The surface that this binder covers on the anti-anti-sigma factor from Gallibacterium is built mostly from helices. It combines small alanine and serine side chains with leucines and aromatic rings, along with several charged residues.

The target's sequence is: MSNDNLIWQLEQVEQQAVVTLNGILNRETVPQLWQQRQQFSLKENAELQSCQQLVWDLQQISHIDSAGFALLTELLLLNPAEKVRLINLPEQCKNLAALFSLDQWLHHYLINK

The starting design, a minibinder of 70 residues, is: STVSVLEFFKAVSRLMVLGLVPDNAEFIETSYELLKDLPDGEEISIEEIEKVFSPKIVELIKKQVEVINQ

Here is the predicted structure of the unmutated complex.
């Protein structure tokens, strides 16, 4: 990895695929995550065939800009909404969602089980 | 006229979520290529946006920017 400002891990915990993002989501780091987006498709990643849900864990995200937020929205849309859950949303991300009038849309992912 | 990078990515995010563009992947990739050197505090001209997006997509972007500014 040539950019140490963003690291991610994908692991299966029972029937959940959990993606942990660590670091910075901005226009400089996000393209590498985007290039690997097939990993995060429940339909296309054969290793996730037994998973019923994809969980994005953002506890370790320290910074996000508008470009990072735009990519996050598309990453959430990769799978049917009912199969996607978002946890540990940073305040900065909540603020961007409110600024973009997408906070109610994003909230659906926060309450998914 | 110009649009801030912040307002542009607000429009991009909203258009993708609302399902108003035909190909979200192509849309965000084109947006990133257009803005790769411009941080959130910068602006981009409408003319530059018109060079890379179809007239229909440009109109959708402009409408989302107007909604933001209301």
């Amino acid at each position: 990895m040539s950019n140490d400002n963003l690291i991610w891990q994908l692991e299966q915990v029972e029937q959940q695929a959990v993606v942990t993002l660590n670091g910075i989501l901005n226009r400089e780091t996000v393209p590498q995550l985007w290039q690997q987006r097939q990993q995060f498709s429940l339909k296309e990643n054969a290793e996730l065939q037994s998973c019923q849900q994809l969980v994005w864990d953002l506890q370790q995200i320290s910074h996000i800009d508008s470009a990072g937020f735009a990519l996050l929205t598309e990453l959430l849309l990769l799978n049917p909404a009912e199969k996607v859950r978002l946890i540990n949303l940073p305040e900065q991300c909540k603020n961007l969602a409110a600024l973009f009038s997408l906070d109610q849309w994003l909230h659906h992912y926060l309450i998914n089980k | 006229s110009t649009v801030s990078v912040l307002e542009f990515f607000k429009a991009v995010s909203r258009l993708m979520v609302l399902g108003l563009v035909p190909d979200n992947a192509e849309f965000i990739e084109t947006s990133y290529e257009l803005l790769k050197d411009l941080p959130d505090g910068e602006e981009i001209s409408i003319e530059e946006i018109e060079k890379v997006f179809s007239p229909k997509i440009v109109e959708l972007i402009k409408k989302q920017v107007e909604v933001i500014n209301q």

The binder's first helix lies across target residues that include S66, A67, F69 and F100. Its second helix meets the target's V30, W34 and E74, and the loop that follows reaches the target's R27 and S66. All structures and binding effects here are computed predictions, not measurements.

What happens when N24, on the binder's second helix, becomes arginine? With N24R, the design is expected to be a stronger binder than the start. The asparagine rests against the target's E74 and forms a hydrogen bond with it. Arginine stays against E74, now in a salt bridge, and extends to the target's L77, touching it and hydrogen bonding to its backbone. Length and positive charge together probably account for the gain, which comes even though the binder's E29 loses its hydrogen bond to target W34 and its salt bridge with target R37. N24R is carried forward.

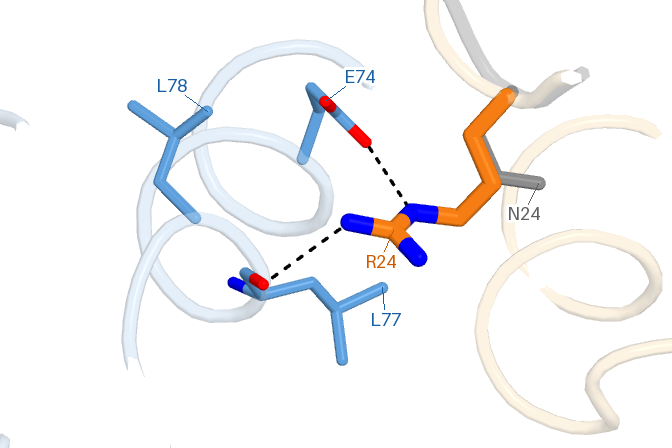
The N24R replacement, with the old side chain in gray, the new one in orange, and target residues E74, L77 and L78 in blue. Dashes in these pictures mark polar contacts in a single prediction; the text counts only contacts that most of the models share.

Does adding a hydroxyl to a ring on the first helix, through F9Y, make a difference? It does, and the result is expected to be a stronger binder. Phenylalanine and tyrosine both lie against the target's S66, A67 and A70, and no new hydrogen bond appears, so the contacts do not explain the gain. Tyrosine may suit a partly polar patch while keeping the same flat ring. The best design so far now carries N24R and F9Y.

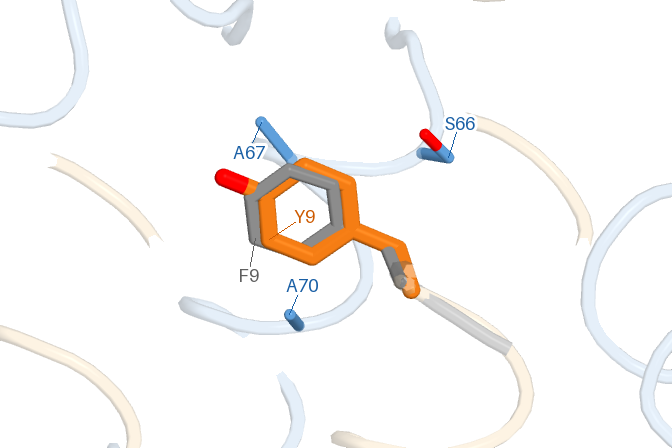
F9Y beside the target's S66, A67 and A70.

How does the second helix fare with an aromatic ring from I28F? Predicted binding is about the same. Isoleucine touches the target's W34 and A70, and phenylalanine adds V30 and L71 to these. Meanwhile, the binder's M16 loses touch with the target's T73 and E74, so the gain in one place may be offset in another. I28 stays.

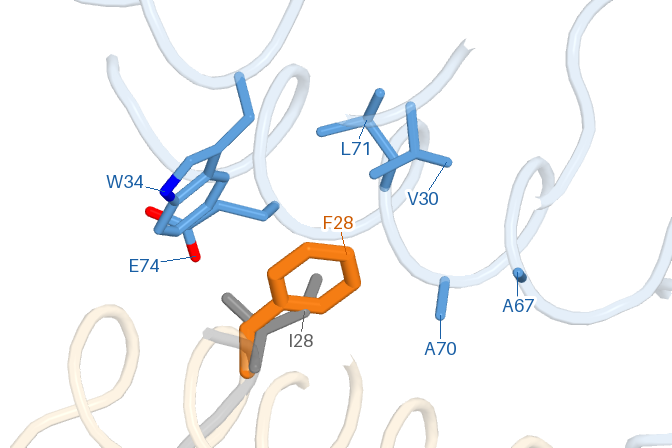
I28F among target residues V30, W34, A67, A70, L71 and E74.

What comes of V5S, which puts a small polar side chain near the beginning of the first helix? This variant is expected to be a weaker binder than the best design so far. Valine and serine each only graze the target's S66, so the direct contacts offer no explanation. Valine might help hold the binder's own fold together, and it is retained.

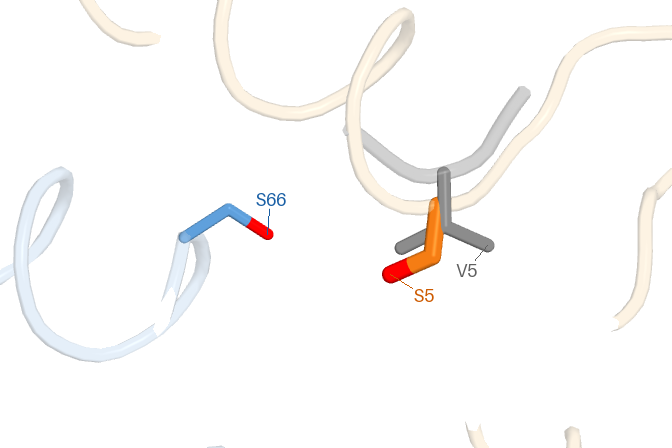
V5S next to the target's S66.

Suppose the binder's tyrosine ring gives way to a branched side chain: what does Y9L do? A much weaker binder is expected. Leucine still meets the target's S66 and A67 but no longer reaches A70, and the binder's I28 loses A70 as well. A broad ring seems to cover these small target residues in a way that hydrophobic character alone cannot match. Y9 is kept.

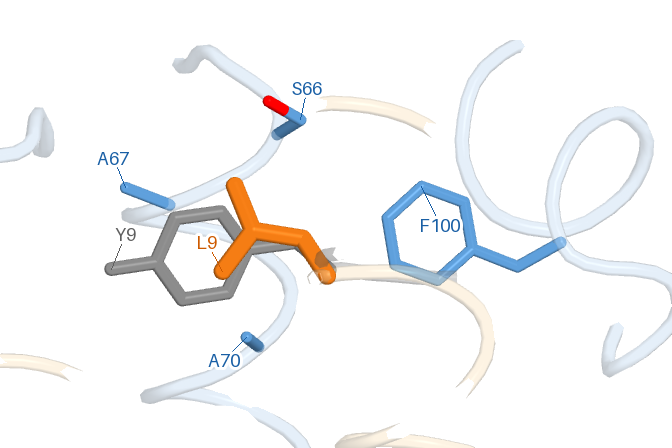
Y9L with target residues S66, A67, A70 and F100.

And if the next step shortens a hydrophobic side chain on the first helix, with L6V? The design is expected to bind about as well as before. Valine touches the target's F100 just as leucine does, which suggests that this contact does not need the extra length. The replacement is not carried forward.

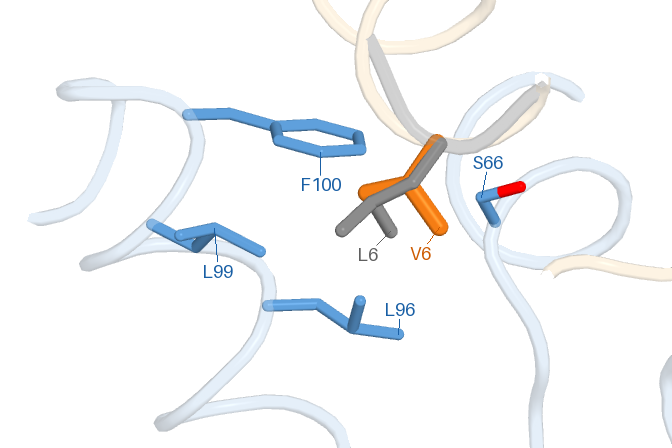
L6V near the target's S66, L96, L99 and F100.

What does P39W do in the loop after the binder's second helix? It leaves predicted binding essentially unchanged. Proline sits against the target's R27, whereas tryptophan spreads over N26, R27 and E28. These residues are polar, and covering them with a large ring may bring little reward. The binder keeps P39.

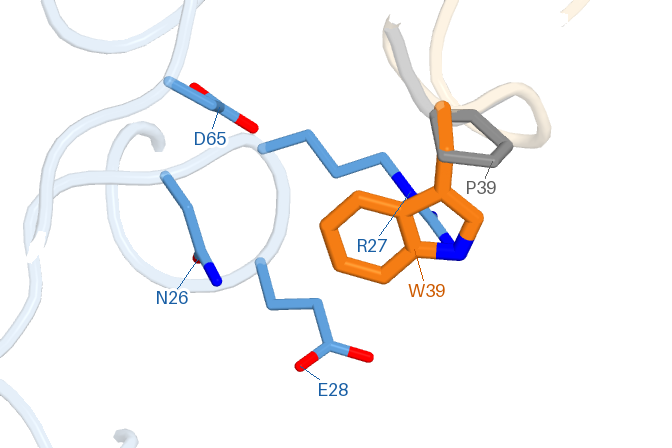
P39W alongside target residues N26, R27, E28 and D65.

What follows when R14A trims an arginine on the first helix to a methyl group? The design is expected to be a weaker binder. Arginine forms hydrogen bonds to the backbone of the target's F100 and S101 and leans on L102. Alanine cannot make those bonds and only brushes L102. The binder's K10 picks up a hydrogen bond to the backbone of target L99, but this and other nearby gains apparently fail to make up the loss. R14 remains.

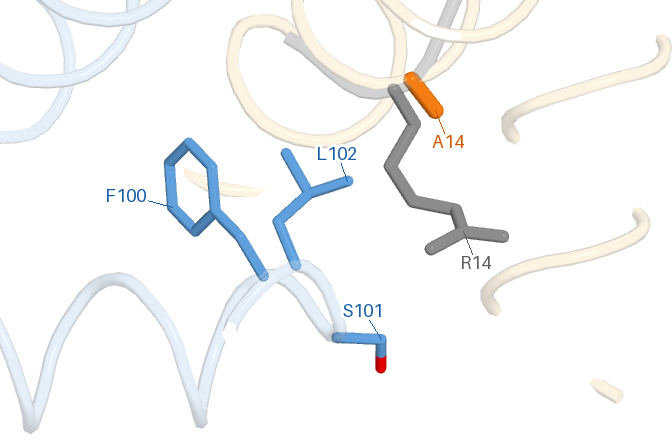
R14A facing the target's F100, S101 and L102.

Back in the binder's loop, what does a negative charge bring, with P39D? Neither a stronger nor a weaker binder is expected. Aspartate turns proline's simple contact with the target's R27 into a salt bridge. Charged groups give up favorable interactions with water when they pair, which may cancel the benefit. As with tryptophan, the predictions give no reason to replace proline.

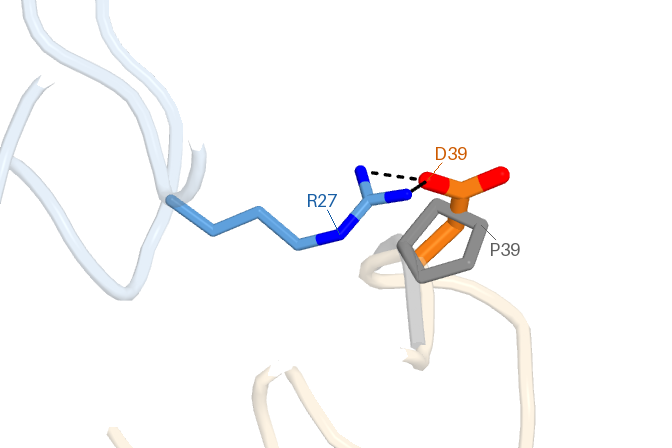
P39D beside the target's R27.

Does it matter where a side chain branches, as in I28L on the second helix? Here, expected binding holds roughly level. Leucine preserves isoleucine's contacts with the target's W34 and A70 and also reaches E74, while the binder's M16 loses its own contact with that glutamate. Isoleucine, phenylalanine and leucine all cover W34 and A70, which may be the main job of this position. The best design so far is unchanged.

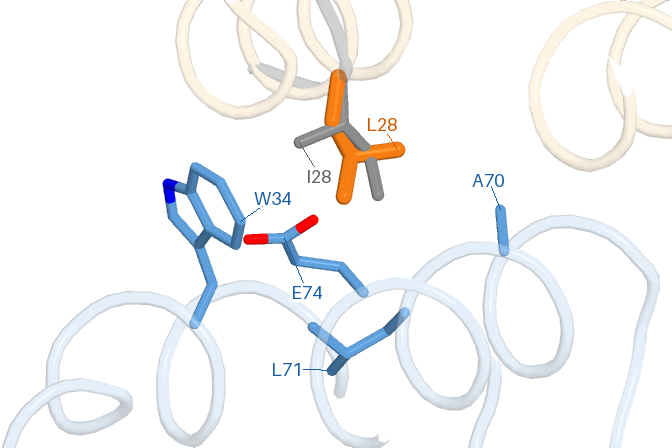
I28L with the target's W34, A70, L71 and E74.

How does exchanging one large side chain for another work out in R24W? This step is expected to give a far weaker binder. Arginine's salt bridge with the target's E74 disappears, as do its backbone hydrogen bond to L77 and its close contact with both. Tryptophan rests against the target's W34 instead. Bulk appears to be no substitute for those polar interactions, and R24 stays.

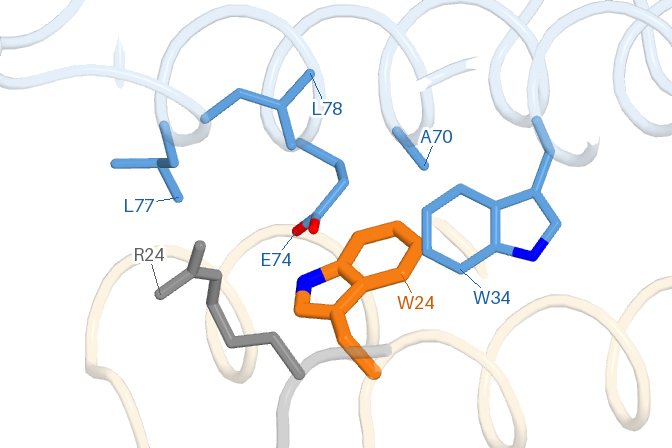
R24W amid target residues W34, A70, E74, L77 and L78.

What about L6I, which changes shape but not size on the first helix? A binder of similar strength is predicted. Isoleucine maintains leucine's contact with the target's F100. The binder's Y9 and S13 also come to touch that ring, without any clear benefit, so L6 is left in place.

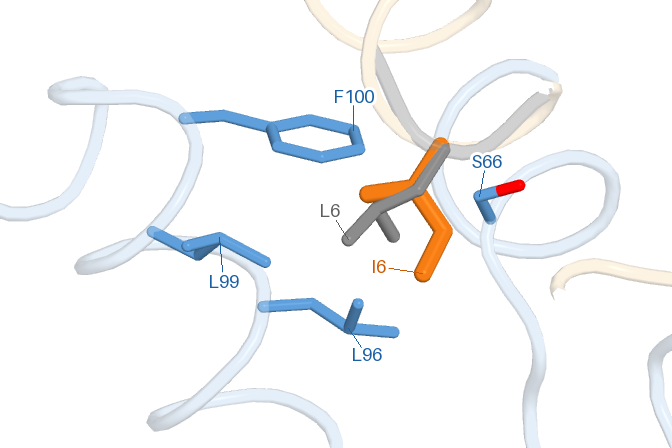
L6I shown with target residues S66, L96, L99 and F100.

What is the effect of L35W, which enlarges a side chain on the second helix? The variant is expected to be a much weaker binder. Leucine makes only glancing contact with the target's R27, while tryptophan comes up against A67. At the same time, the binder's Y9 loses target A70, and its R24 lies less closely against target E74. The large ring may crowd a region that the binder's Y9 and Y32 already occupy, unsettling the fit nearby. L35 is retained.

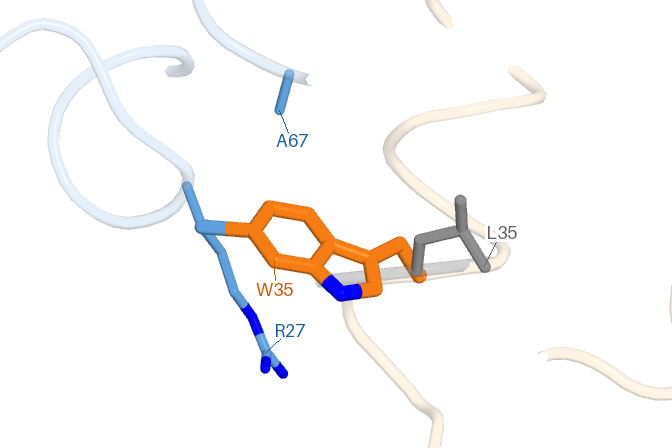
L35W near the target's R27 and A67.

What if position 6 of the binder turns small and polar, through L6S? Little change in binding is expected. Where leucine rests on the target's F100, serine merely skims F100 and S66. Since valine, isoleucine and serine all fare about as well as leucine, this contact probably contributes little. The best design so far keeps its leucine.

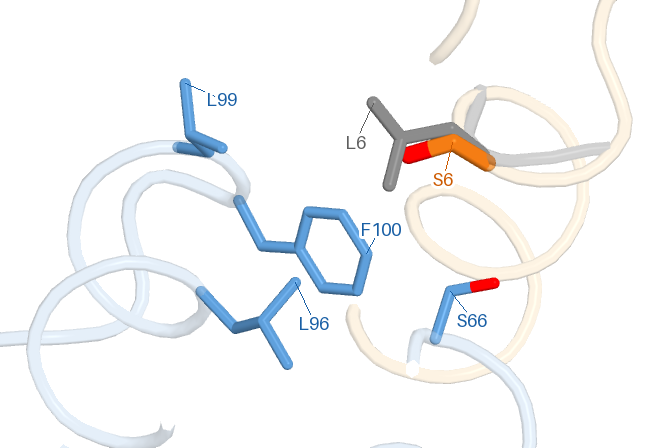
L6S and the target's S66, L96, L99 and F100.

How does the design respond to a medium-sized hydrophobic residue from R24L? The expectation is a far weaker binder. Leucine still touches the target's E74, but it cannot form the salt bridge and no longer reaches L77. Taken with asparagine and tryptophan, this suggests that the position benefits from arginine's combination of charge, reach and hydrogen bonding, although these variants do not separate the three. The replacement is set aside.

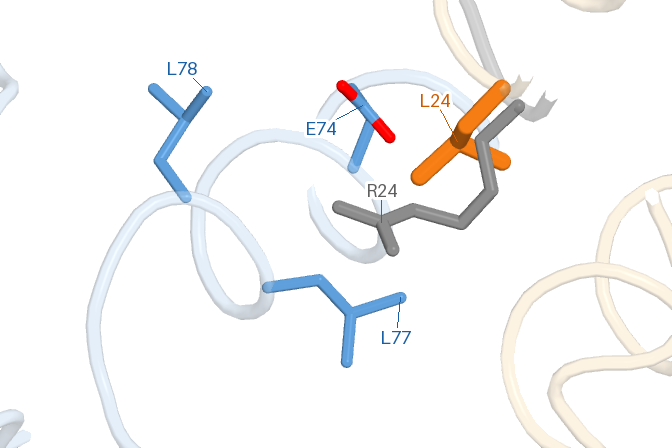
R24L opposite target residues E74, L77 and L78.

What happens with Y9T, which offers a hydroxyl on a much shorter side chain in the first helix? The design is expected to be a much weaker binder. Threonine touches the target's S66 and forms a hydrogen bond with it, but gives up tyrosine's contacts with A67 and A70. The binder's I28 also loses A70, as it does with leucine at position 9. The new bond seems a poor trade for the ring's coverage, and Y9 stays.

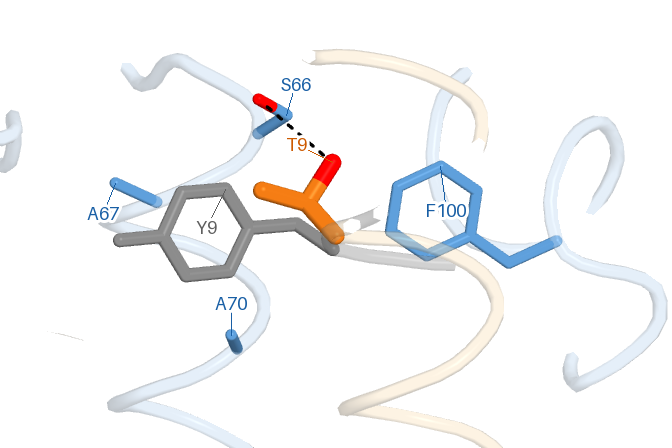
Y9T with the target's S66, A67, A70 and F100.

The best design overall carries N24R and F9Y. It is expected to be a much stronger binder than the start, and its interface is modelled with confidence.

Its sequence is: STVSVLEFYKAVSRLMVLGLVPDRAEFIETSYELLKDLPDGEEISIEEIEKVFSPKIVELIKKQVEVINQ

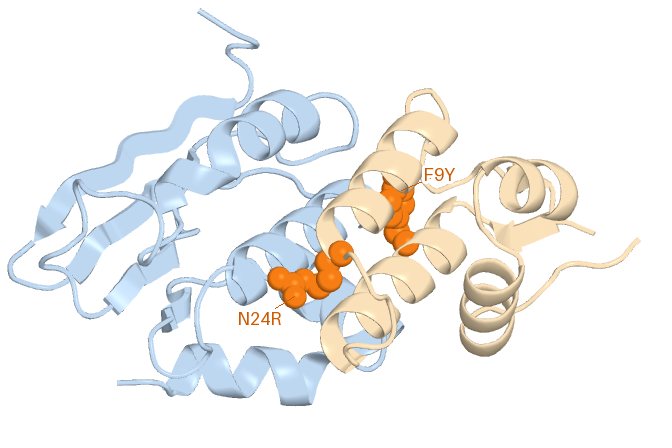
The whole final complex, with the target in pale blue, the binder in pale orange, and the side chains from F9Y and N24R as orange spheres.

What, then, does this target want from a binder? The predictions favor an aromatic ring at binder position 9, tyrosine ahead of phenylalanine, spanning the target's S66, A67 and A70. They favor arginine at position 24, to pair with target E74 and reach the backbone of L77, and arginine over alanine at position 14, to bond with the backbone of target F100 and S101. At position 28, isoleucine, leucine and phenylalanine serve about equally against the target's W34 and A70. The binder's Y32 and D40 also form hydrogen bonds across the modelled interface, though no step tests them.

Binder positions 6 and 39 tolerate varied side chains, and added contacts at 39 bring no predicted gain. The predictions argue against losing the ring at position 9, placing a hydrophobic residue at 24 or enlarging 35 to tryptophan and, less severely, against alanine at 14 or serine at 5.